Student: The target is a SpoIIAA-like protein from Hymenobacteraceae, or possibly one domain of it: MVYYESEYATMKYFERERLVFTQYHGFTPSEELRRILAAVLDLVSTKEVELGLGDSRNMKVIRPADQEYINTVWFPEFLRLSKIRKSASIESTDVFNRMATKNILQTIGDRIPFEFQYFDSLKEACHWLGVDPAILSQ
The starting binder is a nanobody: QVQLQESGGGLVQAGGSLRLSCAASGYSISNFYLGWYRQAPGKEREFVAAIDTGGNTEYADSVKGRFTISRDNAKNTVYLQMNSLKPEDTAVYYCAAYDVIRGDGIYWGQGTQVTVSS
Where does it sit?

Tutor: On a largely helical patch of the target, where nonpolar Val61, Pro64, Val95, Phe96 and Met99 lie alongside polar Arg63, Gln67, Lys102 and Asn103. All structures and binding changes here are computed, not measured in a laboratory. Numbering runs sequentially along each chain, without an antibody scheme. Replacements are in the nanobody, and the partners they touch are the target's unless specified. Each variant is compared with the parent, the best design so far.

Student: Asn56 in CDR2 hydrogen-bonds to Asn103. With Asn56Asp as the only difference, would predicted binding stay the same?

Tutor: No, it would decrease, and no reliable pose emerges. Perhaps another negative charge is unwelcome near the binder's own Asp52 and Glu58.

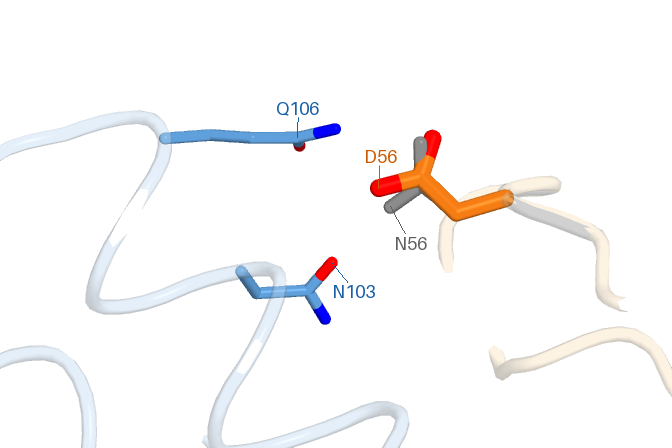
Asn56Asp laid onto the parent's pose near target Asn103 and Gln106, with the old side chain gray, the new one orange and target residues blue. Here and below, any dashes link polar atoms that lie close in one sampled model; a bond that most other predictions lack is treated as absent in the text.

Student: Tyr33 in CDR1 rests against Val61 and Phe96 and hydrogen-bonds to Gln67. Should Tyr33Met go into affinity maturation?

Tutor: It is optional; predicted binding seems unaffected, so the parent stays. Methionine keeps both nonpolar partners and adds Met99, which may offset the lost hydrogen bond in this parent.

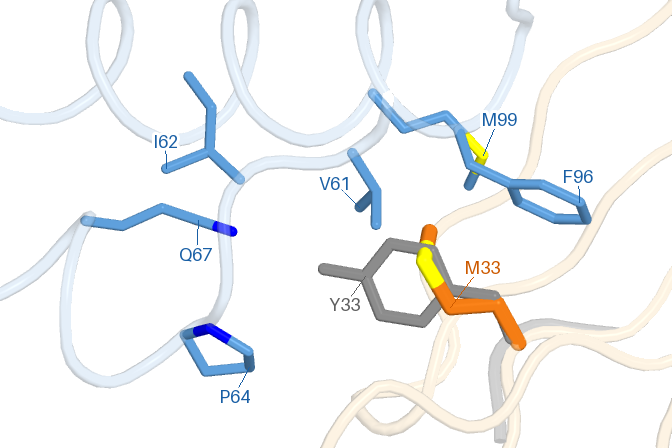
Tyr33Met with target Val61, Gln67, Phe96 and Met99.

Student: Asn56Ser alters that partner of Asn103, while Ile106Tyr changes a CDR3 residue with no consistent target contact. Is the double variant predicted to be the better binder?

Tutor: Yes, and it becomes the parent. Ser56 only grazes Met99, but Tyr106 lies against Phe27, Asp94 and Phe96 and hydrogen-bonds to Asp94. The backbone bond to Arg63 passes from binder Ile101 to Gly103, and binder Asp52 loses its bond to Asn103. Tyrosine plausibly suits this mixed aromatic and acidic surface, though the pair shares the credit.

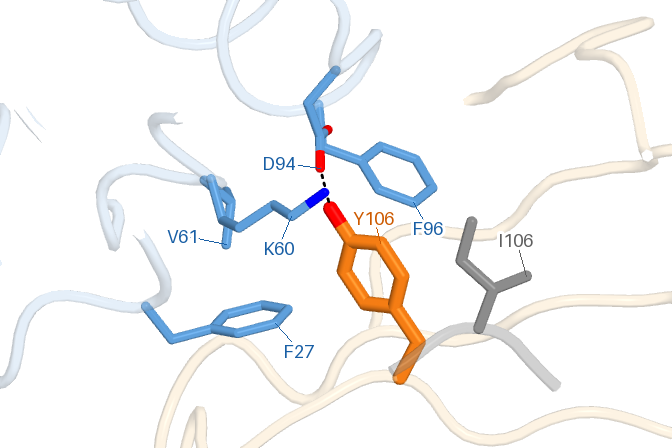
Ile106Tyr with target Phe27, Asp94 and Phe96.

Student: Explain what Tyr106Pro, replacing that ring against Phe27, Asp94 and Phe96, does to binding.

Tutor: It impairs predicted binding, so tyrosine stays. Proline makes no lasting contact, and binder Gly103 loses its bond to Arg63, although Asp52 regains Asn103. Proline probably lacks both the reach and the hydrogen-bond donor needed here.

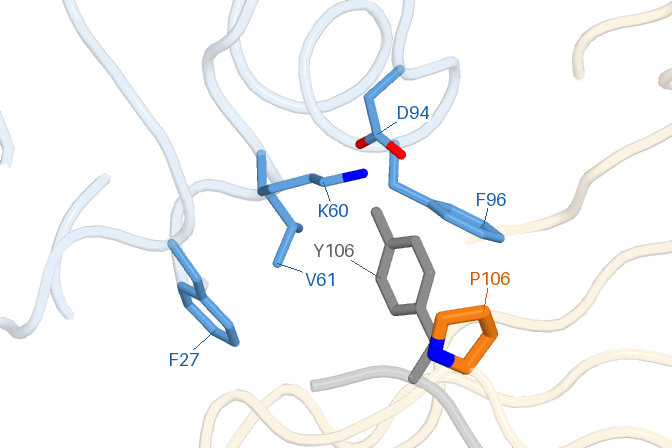
Tyr106Pro with target Phe27, Asp94 and Phe96.

Student: Gly35 in CDR1 just brushes Phe96. Would Gly35Pro alone leave predicted binding the same?

Tutor: No, it would fall sharply, and we keep glycine. Proline does press on Phe96, but the pose moves: binder Tyr106 loses Phe27 and its bond to Asp94, and Gly103 lets go of Arg63. The rigid ring may distort the backbone or push the nanobody out of position.

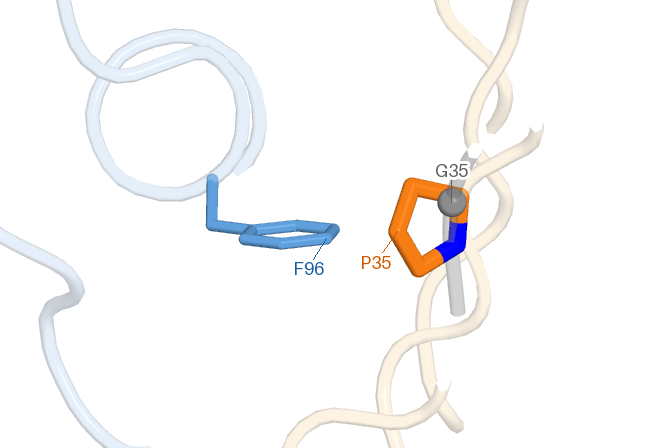
Gly35Pro with target Phe96.

Student: Tyr98 in CDR3 packs against Phe27, Val61 and Phe96. Should Tyr98Ala be taken forward?

Tutor: Yes; it seems to boost predicted binding greatly, giving a new parent. Alanine retains only Phe96, but its binder neighbors gain: Val100 reaches Val61 and Arg63, Asp52 bonds to Asn103 again, and Tyr106 now also meets Lys60 and Val61, hydrogen-bonding to the latter's backbone. The large ring was probably crowding them.

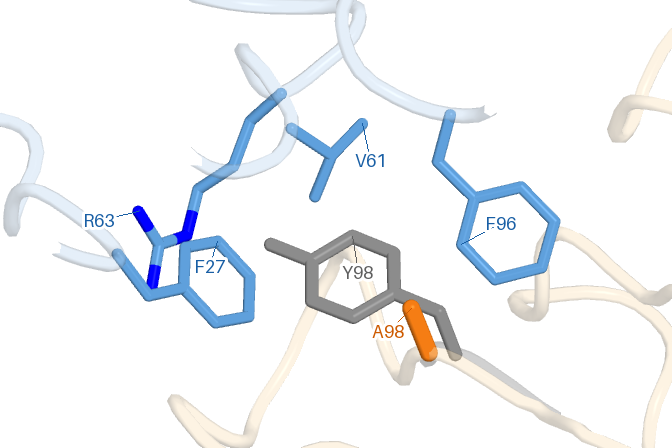
Tyr98Ala with target Phe27, Val61, Arg63 and Phe96.

Student: Leu34 in CDR1 has only marginal contact with Phe96. Is Leu34Trp predicted to bind better?

Tutor: No, comparably, so it is left out. Tryptophan is just as marginal, probably because this side chain faces into the nanobody.

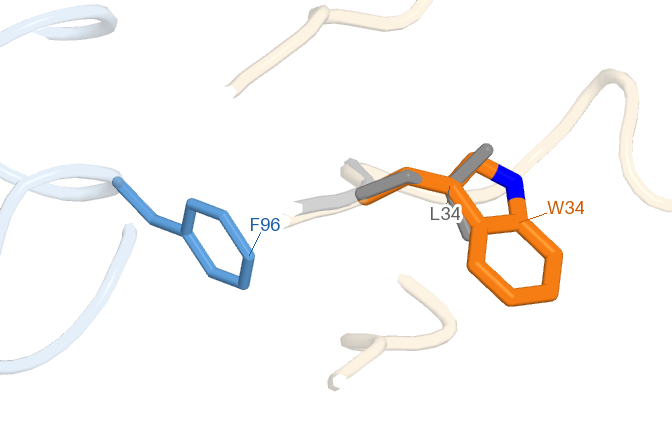
Leu34Trp with target Phe96.

Student: Asp52 in CDR2 touches Met99 and bonds to Asn103; Val100 in CDR3 sits against Val61, Arg63 and Pro64. What do Asp52Ser and Val100Ala do together?

Tutor: They weaken predicted binding and are dropped. The serine scarcely reaches Met99, and the alanine scarcely reaches Arg63. Binder Tyr33 picks up the target's Met99 and Ala100, but Tyr106 loses Phe27. Both shorter side chains give up contacts, so either could be responsible.

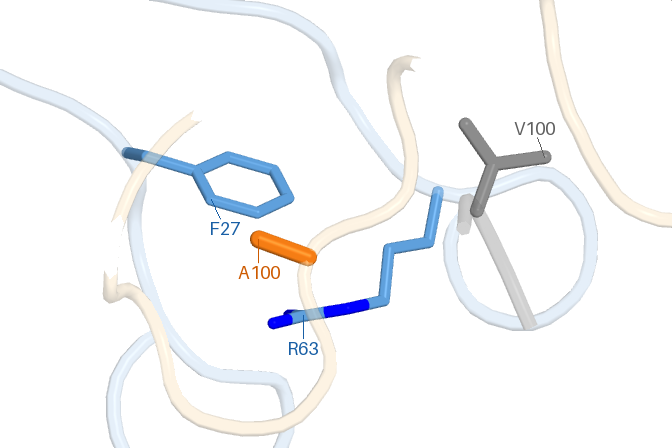
Val100Ala near target Phe27 and Arg63, with the parent laid onto the variant's pose.

Student: Tyr106 contacts Phe27, Lys60, Val61, Asp94 and Phe96, bonding to Asp94 and the Val61 backbone. If Tyr106Phe were the only change, would predicted binding hold?

Tutor: No, it would drop steeply, leaving no trustworthy pose, so the parent stands. Phenylalanine lacks only the hydroxyl, which suggests that the hydrogen bonds anchor this ring and that aromatic packing alone is insufficient.

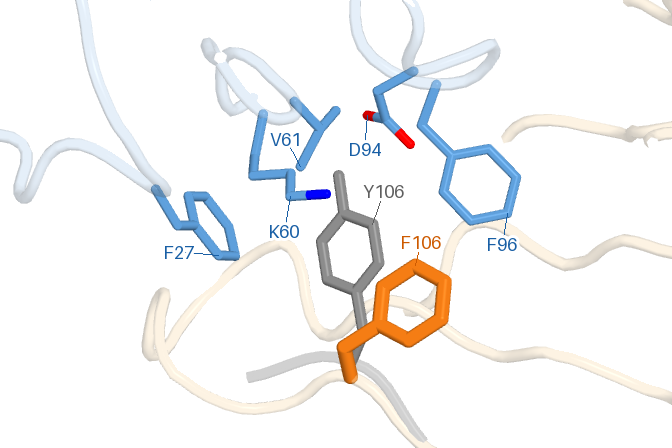
Tyr106Phe with target Phe27, Lys60, Val61, Asp94 and Phe96.

Student: Asp99 in CDR3 hardly touches Phe27. Does Asp99Tyr belong in the maturation round?

Tutor: It is optional, with predicted binding seemingly unchanged, and aspartate stays. Tyrosine gains no real contact, so the position probably offers little access to the target.

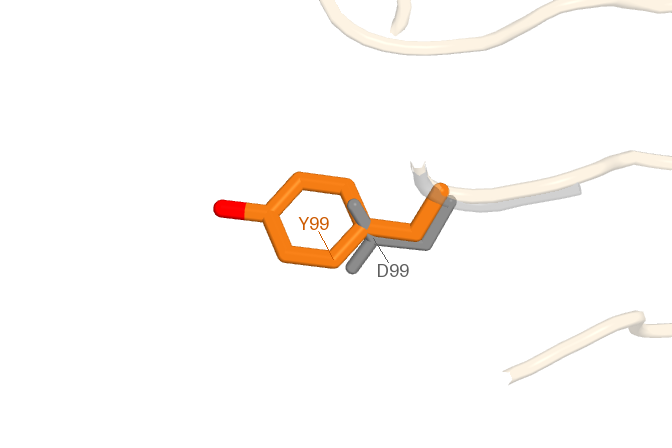
Asp99Tyr, with no target residue near enough to draw.

Student: Asp52Gly removes the side chain meeting Met99 and Asn103, and Gly105Ala alters a CDR3 residue that skims Phe27. Is this variant predicted to be better?

Tutor: No, about equal, and neither is kept. Gly52 only skims Met99, and Ala105 still only skims Phe27. Binder Tyr33 gains Met99, while Val100 trades its Val61 contact for a backbone bond to Arg63. The Asn103 bond thus looks dispensable, casting suspicion on Val100Ala in the earlier pair without isolating it.

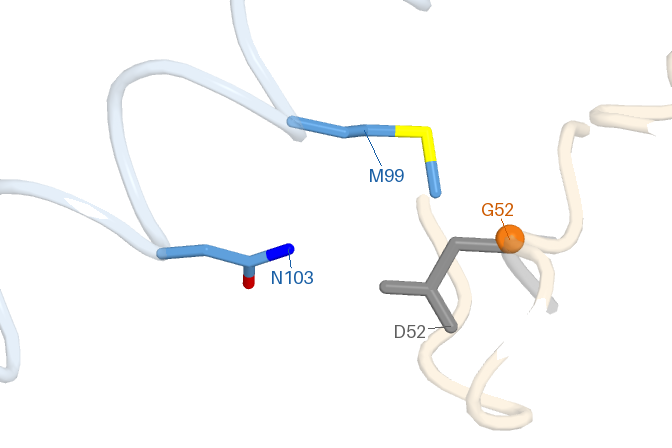
Asp52Gly with target Met99 and Asn103.

Student: Glu58 in CDR2 leans on Met99 and forms a salt bridge with Lys102. Explain the effect of Glu58Gly.

Tutor: It leaves predicted binding about unchanged, and the parent remains. The bridge disappears and Met99 is nearly out of reach. Exposed salt bridges often contribute little because water competes for both charges, which may apply here.

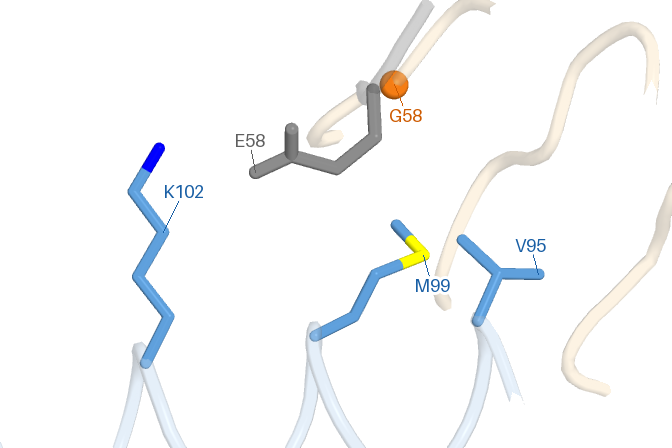
Glu58Gly with target Val95, Met99 and Lys102.

Student: Asp104 in CDR3 lightly brushes Phe27 and Arg63. Would predicted binding be the same with only Asp104Arg?

Tutor: No, it would increase, making this the parent. Arginine merely brushes Phe27, so the contacts don't explain the gain. An effect on loop shape or overall charge is possible.

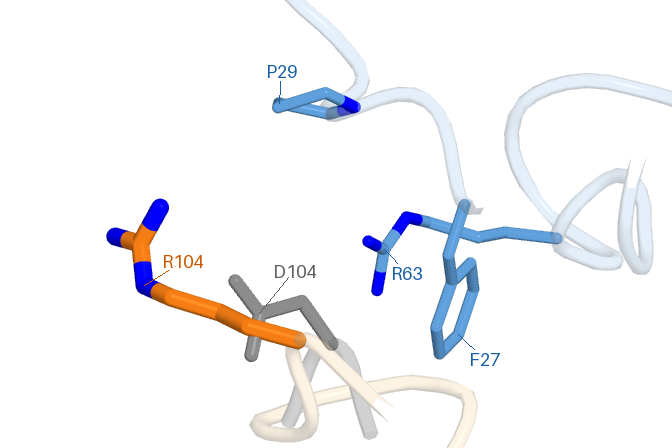
Asp104Arg with target Phe27, Pro29 and Arg63.

Student: Leu34 and CDR3's Ala97 both lie at the fringe of Phe96. Should Leu34Trp with Ala97Ile go forward?

Tutor: No; the pair seems to undermine predicted binding. Both remain at that fringe, so target contacts offer no explanation. Leu34Trp was neutral in the previous parent, so Ile97, or the combined bulk, may strain the nanobody's interior.

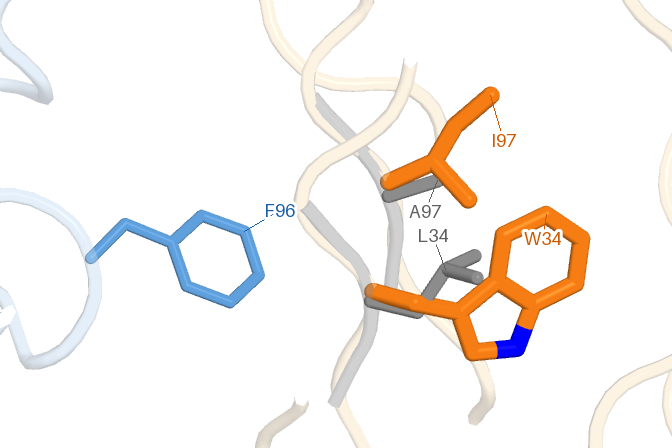
Leu34Trp and Ala97Ile with target Phe96.

Student: Tyr33 still meets Val61 and Phe96 and bonds to Gln67. Is Tyr33Met predicted to be better in this parent?

Tutor: No, far worse, and tyrosine stays. Methionine contacts Phe96 and Met99, but this time loses Val61 as well as the Gln67 bond. Binder Ala50 also loses Met99, and Gly103 its bond to Arg63. Perhaps, with Tyr98 gone, the interface depends more on this ring. A replacement tolerated in one parent can be costly in another.

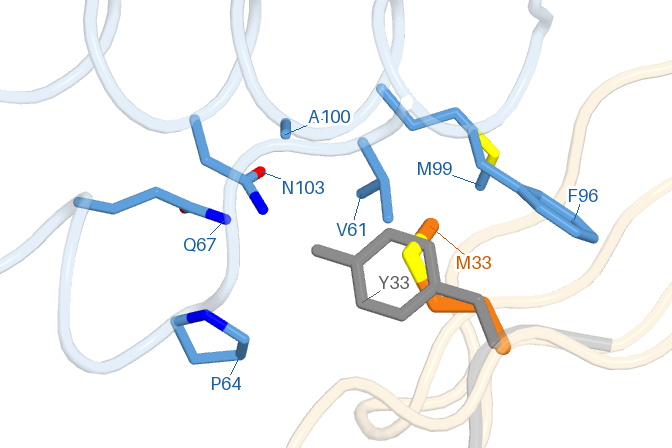
Tyr33Met with target Val61, Gln67, Phe96 and Met99.

Student: What does Tyr33Pro with Tyr106Phe do? The first tyrosine bonds to Gln67, the second to Asp94 and the Val61 backbone.

Tutor: The pair severely impairs predicted binding and is set aside. No dependable pose is found, plausibly because both hydroxyl anchors are gone. Tyr106Phe alone was already very damaging in the previous parent, so proline's share is unknown.

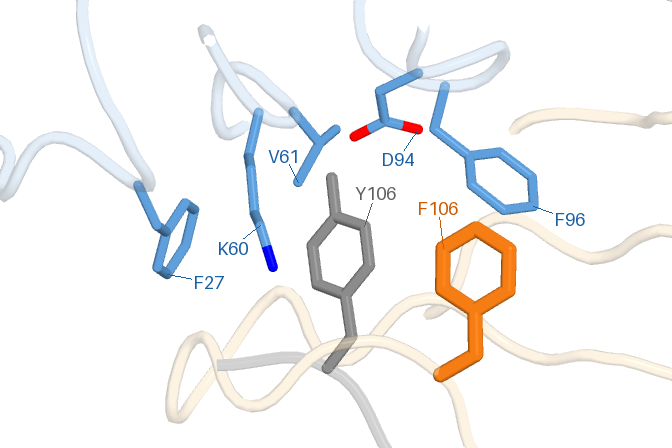
The Tyr106Phe replacement with target Phe27, Val61, Asp94 and Phe96.

Student: If Tyr33Ile alone replaced the ring beside Val61, Gln67 and Phe96, would predicted binding remain the same?

Tutor: No, it would decrease, so the parent holds. Isoleucine keeps only Phe96. It cannot hydrogen-bond to Gln67 and is probably too short to span across to Val61.

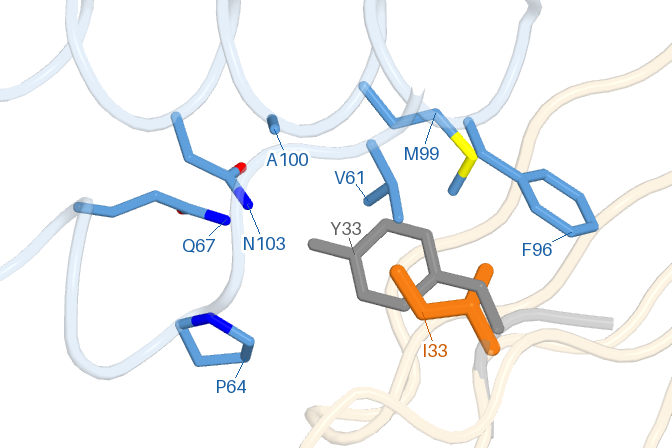
Tyr33Ile with target Val61, Gln67 and Phe96.

Student: Which design comes out best overall?

Tutor: The one carrying Asn56Ser, Tyr98Ala, Asp104Arg and Ile106Tyr, predicted to bind far better than the start, with a confidently modelled interface: QVQLQESGGGLVQAGGSLRLSCAASGYSISNFYLGWYRQAPGKEREFVAAIDTGGSTEYADSVKGRFTISRDNAKNTVYLQMNSLKPEDTAVYYCAAADVIRGRGYYWGQGTQVTVSS

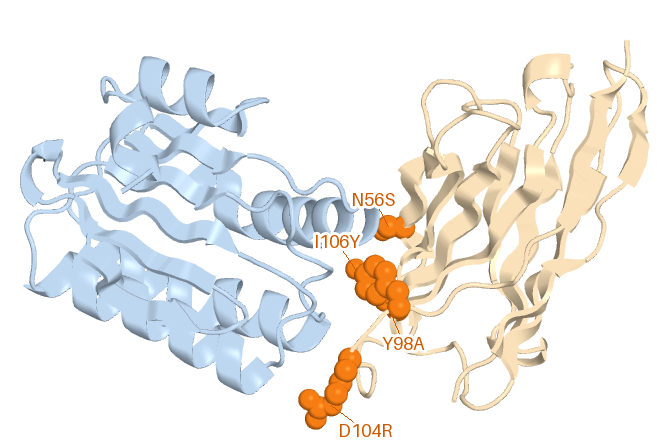
The final complex, with the target pale blue, the binder pale orange and side chains that differ from the start as orange spheres.

Student: So what does this target want from a binder?

Tutor: The predictions favor two tyrosines around the target's Val61 and Phe96, each combining packing with hydrogen bonding: Tyr33 to Gln67, and Tyr106 to Asp94 and the Val61 backbone. They favor a small residue at binder position 98, apparently letting Val100 settle against Val61, Arg63 and Pro64 while the Gly103 backbone bonds to Arg63. Arginine is preferred over aspartate at 104, for unclear reasons.

Binder Phe47 and Ala50 cover the nonpolar surface around Val95, though neither is varied here. The polar links from Asp52 and Glu58 look expendable, and extra bulk at 34 or 99 brings no predicted gain. The predictions argue against losing either tyrosine, placing proline at 35 or aspartate at 56, shrinking 52 and 100 together, and enlarging 34 and 97 together.